# Side chains at a helical site on CheX

A polar glutamine sits among leucines on one helix of CheX, a chemotaxis protein from Tranquillimonas rosea. That helix runs through the site addressed here by a 90-residue minibinder. All structures and binding effects are computed and would need experimental confirmation.

Target sequence: MPDALLLSDRLDHAATAALHADLLARRGTALEVDGRKVTFLGTLAAQLLVSAKKTWAQDGLAFHITPSEDMAAQVDGLGLGEELLDGEAPR

Starting binder: SSLVEALRRLRESGAKERVFSLARELRDSGFPIDPSAVMRILISILSRIDSNSAELARALDALGERVSDIDELERAVERLEREVERLARQ

Folding the sequences together gives this model.
């Protein structure tokens, strides 16, 4: 089973730094990103996740985010729904 | 004009500085970054400031396709900002 990476509920500046380290540690393997607890998505965390999705795609590995409703709305508010959430509907 | 105001709000918010600072941090830590992805984030922030900035968004997107170095990309964005301000004064 691929490892799941649990996102914290507040993806602020400090959480973005921790997320960056967590993503680097998991590079090279298919990844499930669990965003079901997220209530606040900082813009820098969104930038990191976009970069990570492109990096995994370049590596030829699956990268899938399961968003909360709040996270999905904030991603869509940034105009990044297709880029990050491609075809996924939050529940 | 609304383009000049949108660019001023983007600069004054610090969002542009934070986006490029993070991009350099990711690059320096060995986490590859795509200049086009950086520009999409900037365009996304800009669209929340001013939804009528489609021409600027296209210009920014083109910069991300042409310029691979993050430091050069930032300078190119700054030159674009100055050009928009210059044309608005005509």
């Amino acid at each position: 089973m691929p490892d799941a990476l649990l996102l914290s509920d507040r993806l602020d500046h400090a959480a973005t730094a921790a997320l960056h380290a967590d993503l680097l540690a998991r590079r090279g393997t298919a990844l499930e990103v669990d965003g079901r607890k997220v209530t606040f998505l900082g813009t820098l965390a969104a930038q990191l996740l976009v970069s990570a999705k492109k990096t995994w795609a370049q590596d030829g590995l699956a990268f899938h985010i399961t968003p909360s409703e709040d996270m999905a709305a904030q991603v869509d508010g940034l105009g990044l729904g297709e880029e990050l959430l491609d075809g996924e509907a939050p529940r | 004009s609304s383009l000049v105001e949108a660019l001023r709000r983007l600069r004054e918010s610090g969002a542009k500085e934070r986006v490029f600072s993070l991009a350099r941090e990711l690059r320096d830590s060995g986490f590859p970054i795509d200049p086009s992805a950086v520009m999409r984030i900037l365009i996304s922030i800009l669209s929340r400031i001013d939804s009528n900035s489609a021409e600027l968004a296209r210009a920014l997107d083109a910069l991300g396709e042409r310029v691979s170095d993050i430091d050069e990309l930032e300078r190119a964005v700054e030159r674009l900002e100055r050009e928009v301000e210059r044309l608005a004064r005509q």

Each step alters the incumbent, the best design so far. Residues belong to the binder unless assigned to the target.

## Helices 2 and 3 and the connecting loop

Step 1 combines L22Y, D34E, V38D and I41L, and the estimate is diminished binding. No reliable pose emerges. In the incumbent, Leu22 rests against target Leu44 and Gln47, Asp34 pairs with target Lys54, and Ile41 meets target Gln47, Val50 and Leu80. Val38 has no stable contact. Altered packing or the added charge could be responsible, but the swaps cannot be separated.

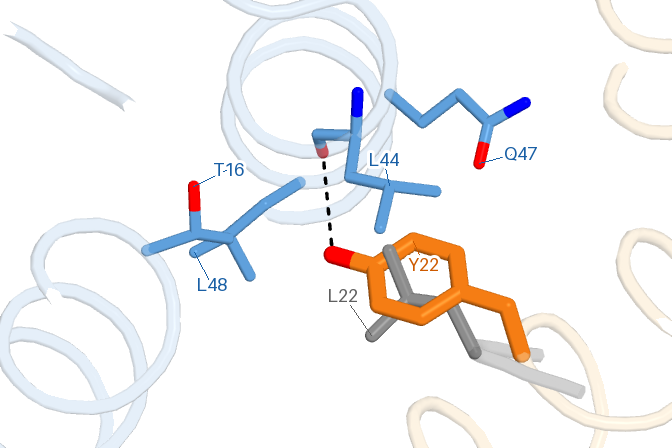
L22Y near target Thr16, Leu44, Gln47 and Leu48, with the old side chain gray, the new one orange and target residues blue. Throughout, dashed lines are the polar contacts of just the one model drawn; the discussion ignores those that don't recur across predictions.

In step 2, F31W likely makes the binder neither tighter nor looser. The loop's Phe31 lies against target His20, Leu24, Ser51 and Ala52. Tryptophan also reaches target Leu23, Leu48, Thr55 and Trp56, but Ser29 loses its hydrogen bond to target His20, which may offset the wider coverage. Phe31 stays.

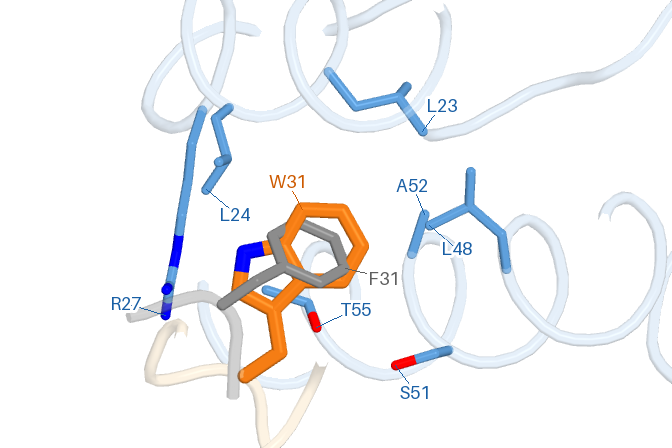
F31W with target Leu23, Leu24, Arg27, Leu48, Ser51, Ala52 and Thr55.

For step 3, A37N, the computed verdict is essentially unchanged binding. Ala37 on helix 3 only grazes target Val50 and Lys54, whereas asparagine leans on that valine and hydrogen-bonds to target Glu83. Other contacts shift both ways, including Ile41 leaving target Leu80, so gains and losses may cancel. Ala37 stays.

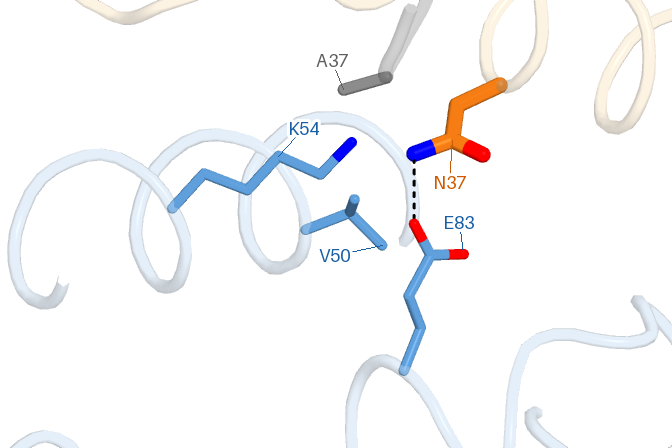
A37N with target Val50, Lys54 and Glu83.

Step 4 is V19I, whose predicted binding far surpasses the incumbent's. This helix 2 position keeps its backbone hydrogen bond to target Gln47 but no longer packs against it. Ser29, Phe31 and Pro32 pick up target Leu24, Thr55 and Lys54 respectively, while other contacts lapse. The larger side chain may reseat the binder, though the contacts do not explain so large a gain. Ile19 is carried forward.

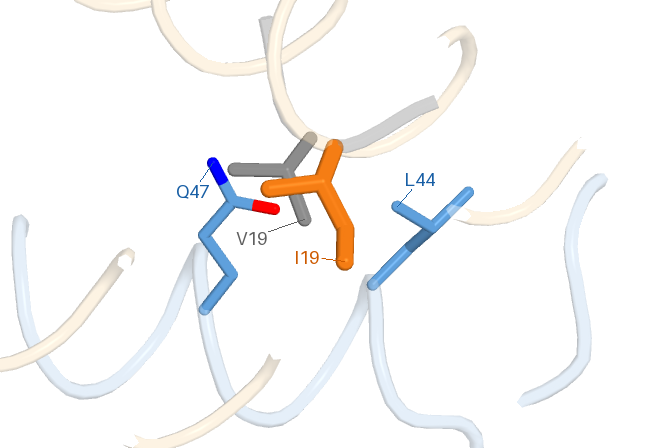
V19I with target Leu44 and Gln47.

Swapped into the incumbent at step 5, L22H, A23T, E25L and R40N are predicted to impair binding. His22 and Thr23 both add hydrogen bonds to target Gln47, and Leu25, like the glutamate before it, only brushes target His20. Asn40 gives up arginine's salt bridge to target Glu83, and Arg18 and Ile45 lose packing. The new hydrogen bonds apparently fail to compensate, although no single swap can be blamed.

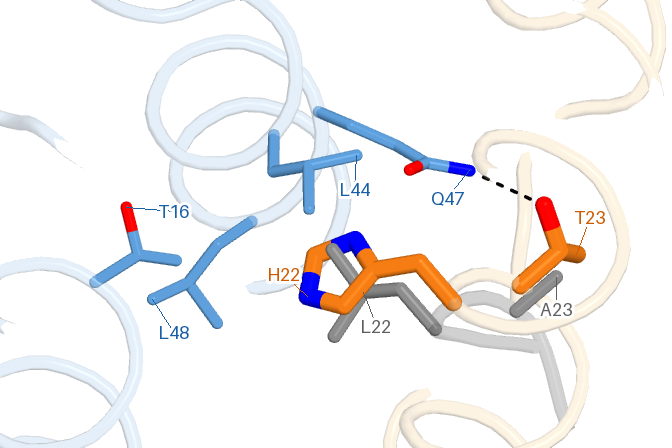
L22H and A23T with target Thr16, Leu44, Gln47 and Leu48.

Under S44D, step 6, predicted affinity goes down sharply. Ser44 on helix 3 sits against target Leu78 and hydrogen-bonds to the backbone of target Gly77. Aspartate keeps neither contact and merely skims target Thr43. The pose shifts, breaking Ile19's bond to target Gln47. A carboxylate is probably costly to bury beside a leucine and backbone carbonyls.

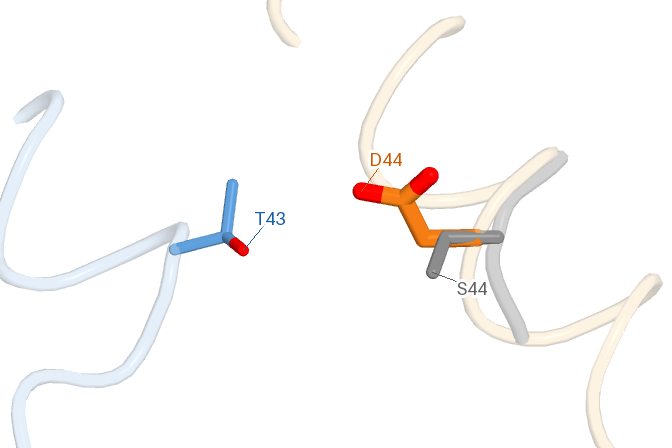
S44D near target Thr43, with the old binder laid onto the new pose.

The model estimates that L26I, step 7, weakens binding. Leu26 on helix 2 spans target His20 and Leu48. Isoleucine trades the histidine for target Ser51, and Phe31 loses its hold on target Leu48. Branching closer to the backbone seems to disturb the joint fit of these two binder residues.

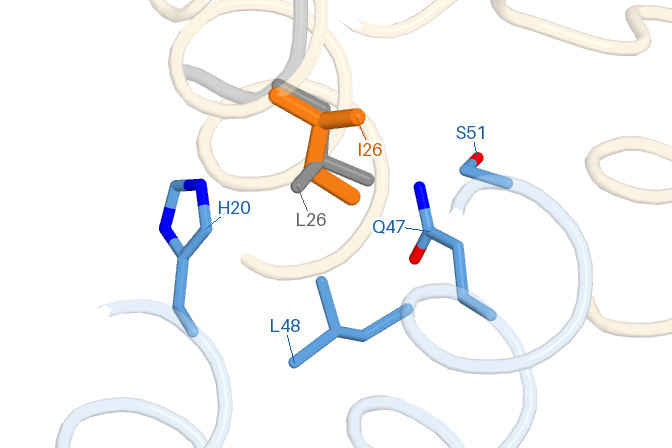
L26I with target His20, Gln47, Leu48 and Ser51.

In step 8, I33K likely makes a much looser binder. No dependable pose remains. Ile33 in the loop hydrogen-bonds to target Lys54 through its backbone, which lysine could also do. The isoleucine side chain may support the loop's shape, or the new positive charge may be unwelcome near the target's lysine.

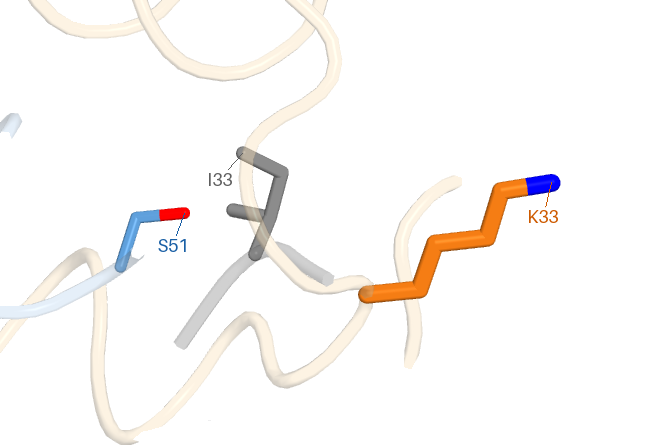
I33K near target Ser51, with the variant laid onto the earlier design's pose.

The computed verdict on step 9, A23G, is improved binding. Alanine and glycine alike make only glancing contact with target Gln47, but Asp34 and Ala37 now settle against target Val50. Glycine usually costs helix stability, yet removing a methyl group here may allow a closer approach. Gly23 joins the incumbent.

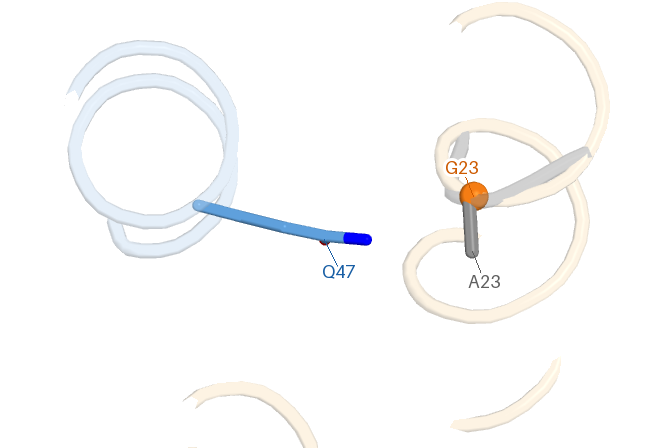
A23G beside target Gln47.

Step 10 is F31S, and its predicted binding trails the incumbent's. By now Phe31 covers target Leu23, Leu24, Leu48, Ser51, Ala52 and Thr55. Serine hardly reaches this largely nonpolar patch. Together with the tryptophan result, this suggests that the patch needs a large hydrophobic group, with no benefit in exceeding phenylalanine.

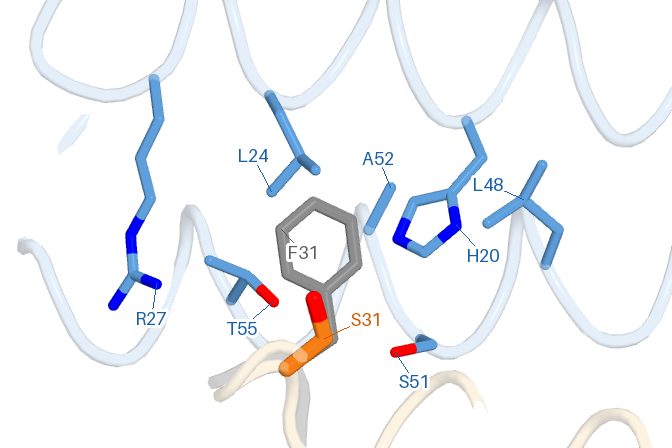
F31S with target His20, Leu24, Arg27, Leu48, Ser51, Ala52 and Thr55.

Introduced at step 11, S44A is not expected to alter binding appreciably. Serine, which in this incumbent has no hydrogen bond to the target, and alanine both rest on target Leu78. The hydroxyl looks dispensable, so aspartate's cost probably came from its charge or size. Ser44 stays.

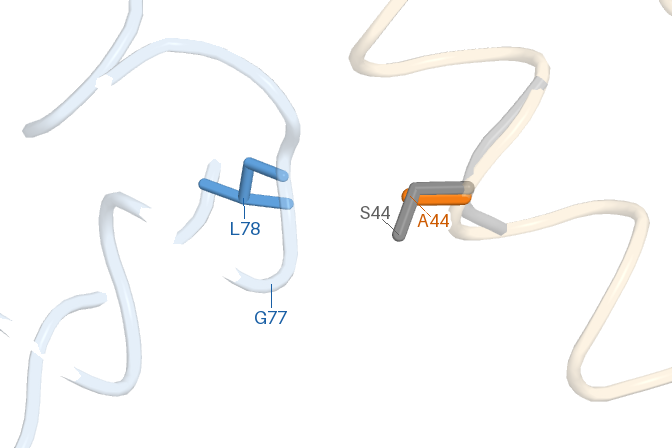
S44A with target Gly77 and Leu78.

Under R18E, I19V, L26A and I33F, step 12, predicted affinity falls steeply. The complex has no trustworthy pose. The set reverses the charge of Arg18, which packs against target Leu44, undoes the earlier gain at position 19, shortens the side chain spanning target His20 and Leu48, and puts a ring into the loop. Any of these could contribute.

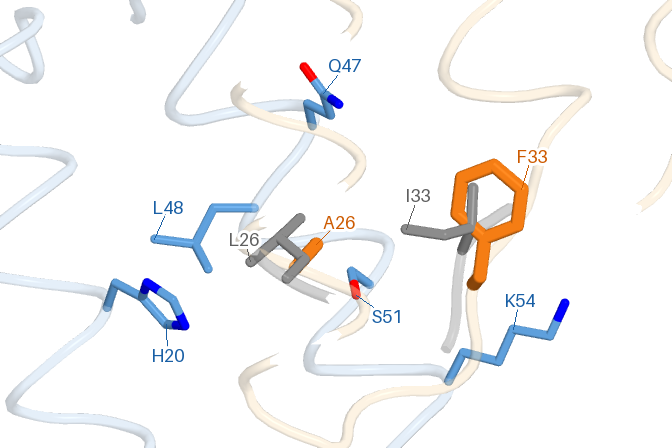
L26A and I33F near target His20, Gln47, Leu48, Ser51 and Lys54, with the variant laid onto the earlier design's pose.

## Helix 1, the loops and the helical faces

For step 13, the model estimates that E12A leaves binding about the same. Neither glutamate nor alanine at this helix 1 position has a lasting target contact, which fits the result. Glu12 stays.

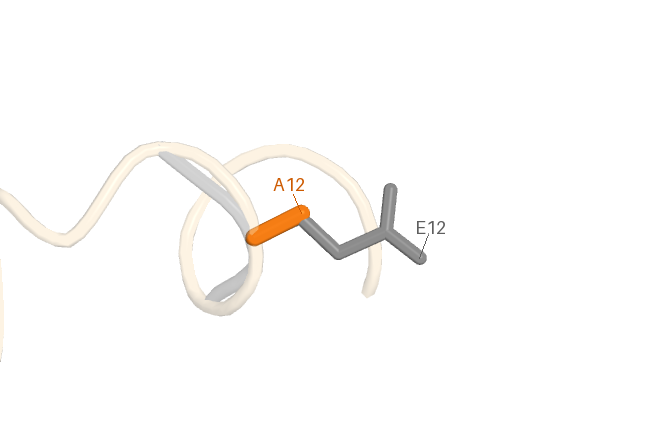
E12A, with no target residue close enough to be drawn.

In step 14, L3N, P32V, S36P and S53A together likely make a tighter binder. Only position 32 touches the target. Valine keeps proline's packing on target Lys54, Thr55 and Gln58 and its backbone bond to target Ser51, and adds a backbone bond to target Thr55. Asp34 forms a salt bridge with target Lys54 as Ile33's bond there disappears, and Phe31 regains target His20. Replacing proline frees a backbone NH and may let the loop fit better, but the credit belongs to the set. All four swaps are carried forward.

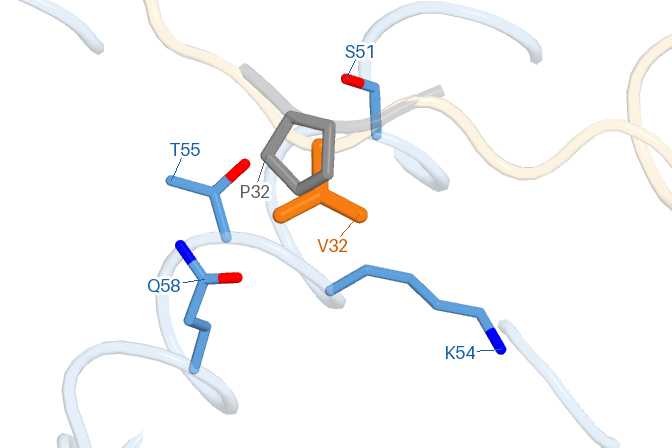
P32V with target Ser51, Lys54, Thr55 and Gln58.

The computed verdict on step 15, R18F, I19T, E25D and I41T, is reduced binding. Phe18 lies on target His13, whereas arginine lay on target Leu44. Thr19 loses the backbone bond to target Gln47, and Asp25 remains marginal to target His20. Thr41 gains a hydrogen bond to the backbone of target Thr43 but releases target Gln47 and Leu80. Trading isoleucines for smaller, polar threonines is a plausible cause, though it is not isolated.

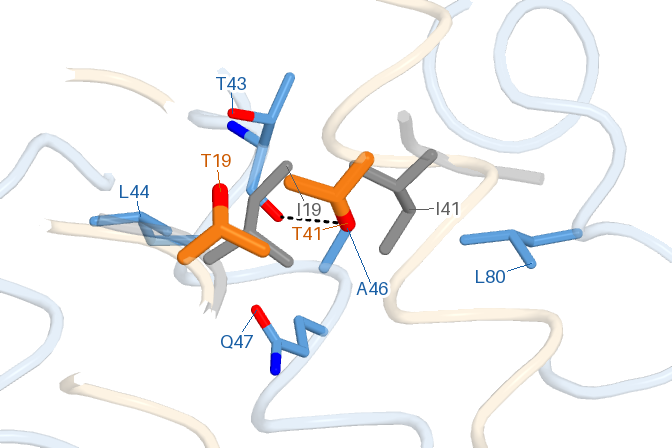
I41T and I19T with target Thr43, Leu44, Ala46, Gln47 and Leu80.

## The C-terminus and helix 3

Step 16 is Q90N, with predicted binding that resembles the incumbent's. The terminal residue makes no persistent target contact as either amide. Gln90 stays.

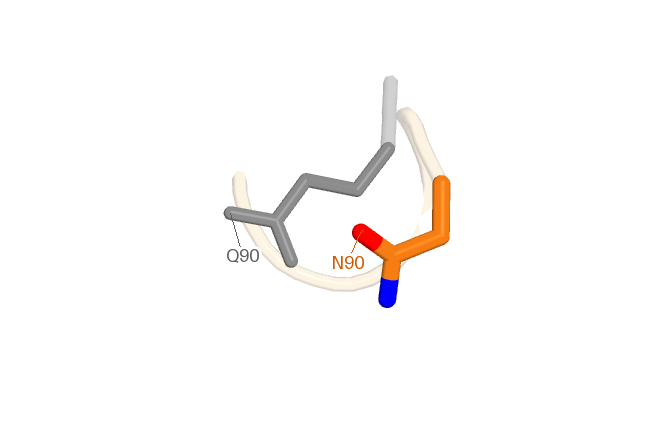
Q90N, with no target residue near enough to be drawn.

Placed in the incumbent at step 17, L46V is predicted to impair binding severely. Neither side chain has a stable target contact, so the interface offers no direct explanation. Valine is shorter and less suited to helices, and may disturb how helix 3 packs within the binder.

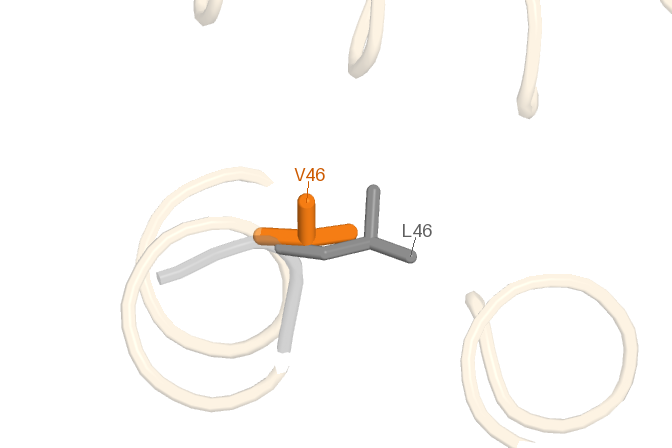
L46V, with no target residue within drawing range.

## The assembled interface

The best design is the incumbent from step 14, carrying L3N, V19I, A23G, P32V, S36P and S53A. It has a confidently modelled interface and is predicted to bind far better than the start.

Final binder: SSNVEALRRLRESGAKERIFSLGRELRDSGFVIDPPAVMRILISILSRIDSNAAELARALDALGERVSDIDELERAVERLEREVERLARQ

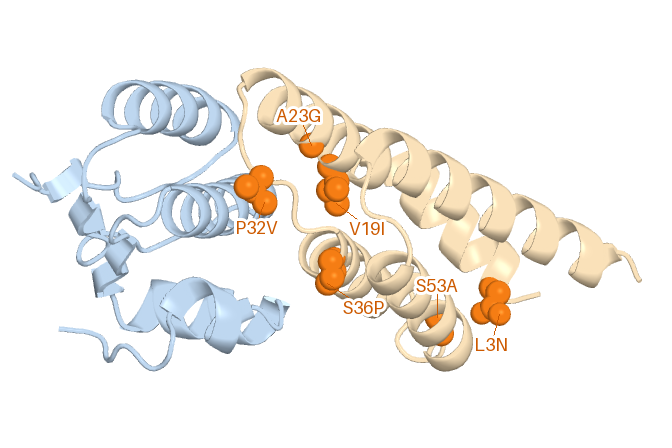
The final complex, with the target pale blue, the binder pale orange and side chains that differ from the start as orange spheres.

The predictions favor hydrophobic coverage around target Gln47 and its neighboring leucines. On helix 2, that means isoleucine at 19, whose backbone bonds to the glutamine, leucines at 22 and 26, and glycine over alanine at 23. In the loop, a large aromatic at 31 suits the patch around target Leu24 and Leu48. Val32, adopted as part of a set, bonds through its backbone to target Ser51 and Thr55.

On helix 3, Ile41 and Ile45 meet target Thr43, and position 44 suits a small, uncharged residue against target Leu78. Asp34 and Arg40 complement target Lys54 and Glu83, although neither salt bridge is tested alone.

The predictions argue against aspartate at 44, lysine at 33, serine at 31, isoleucine at 26 and valine at 46, even though that last position lies outside the interface. Extra side-chain hydrogen bonds bring no predicted gain in the variants where other packing is lost.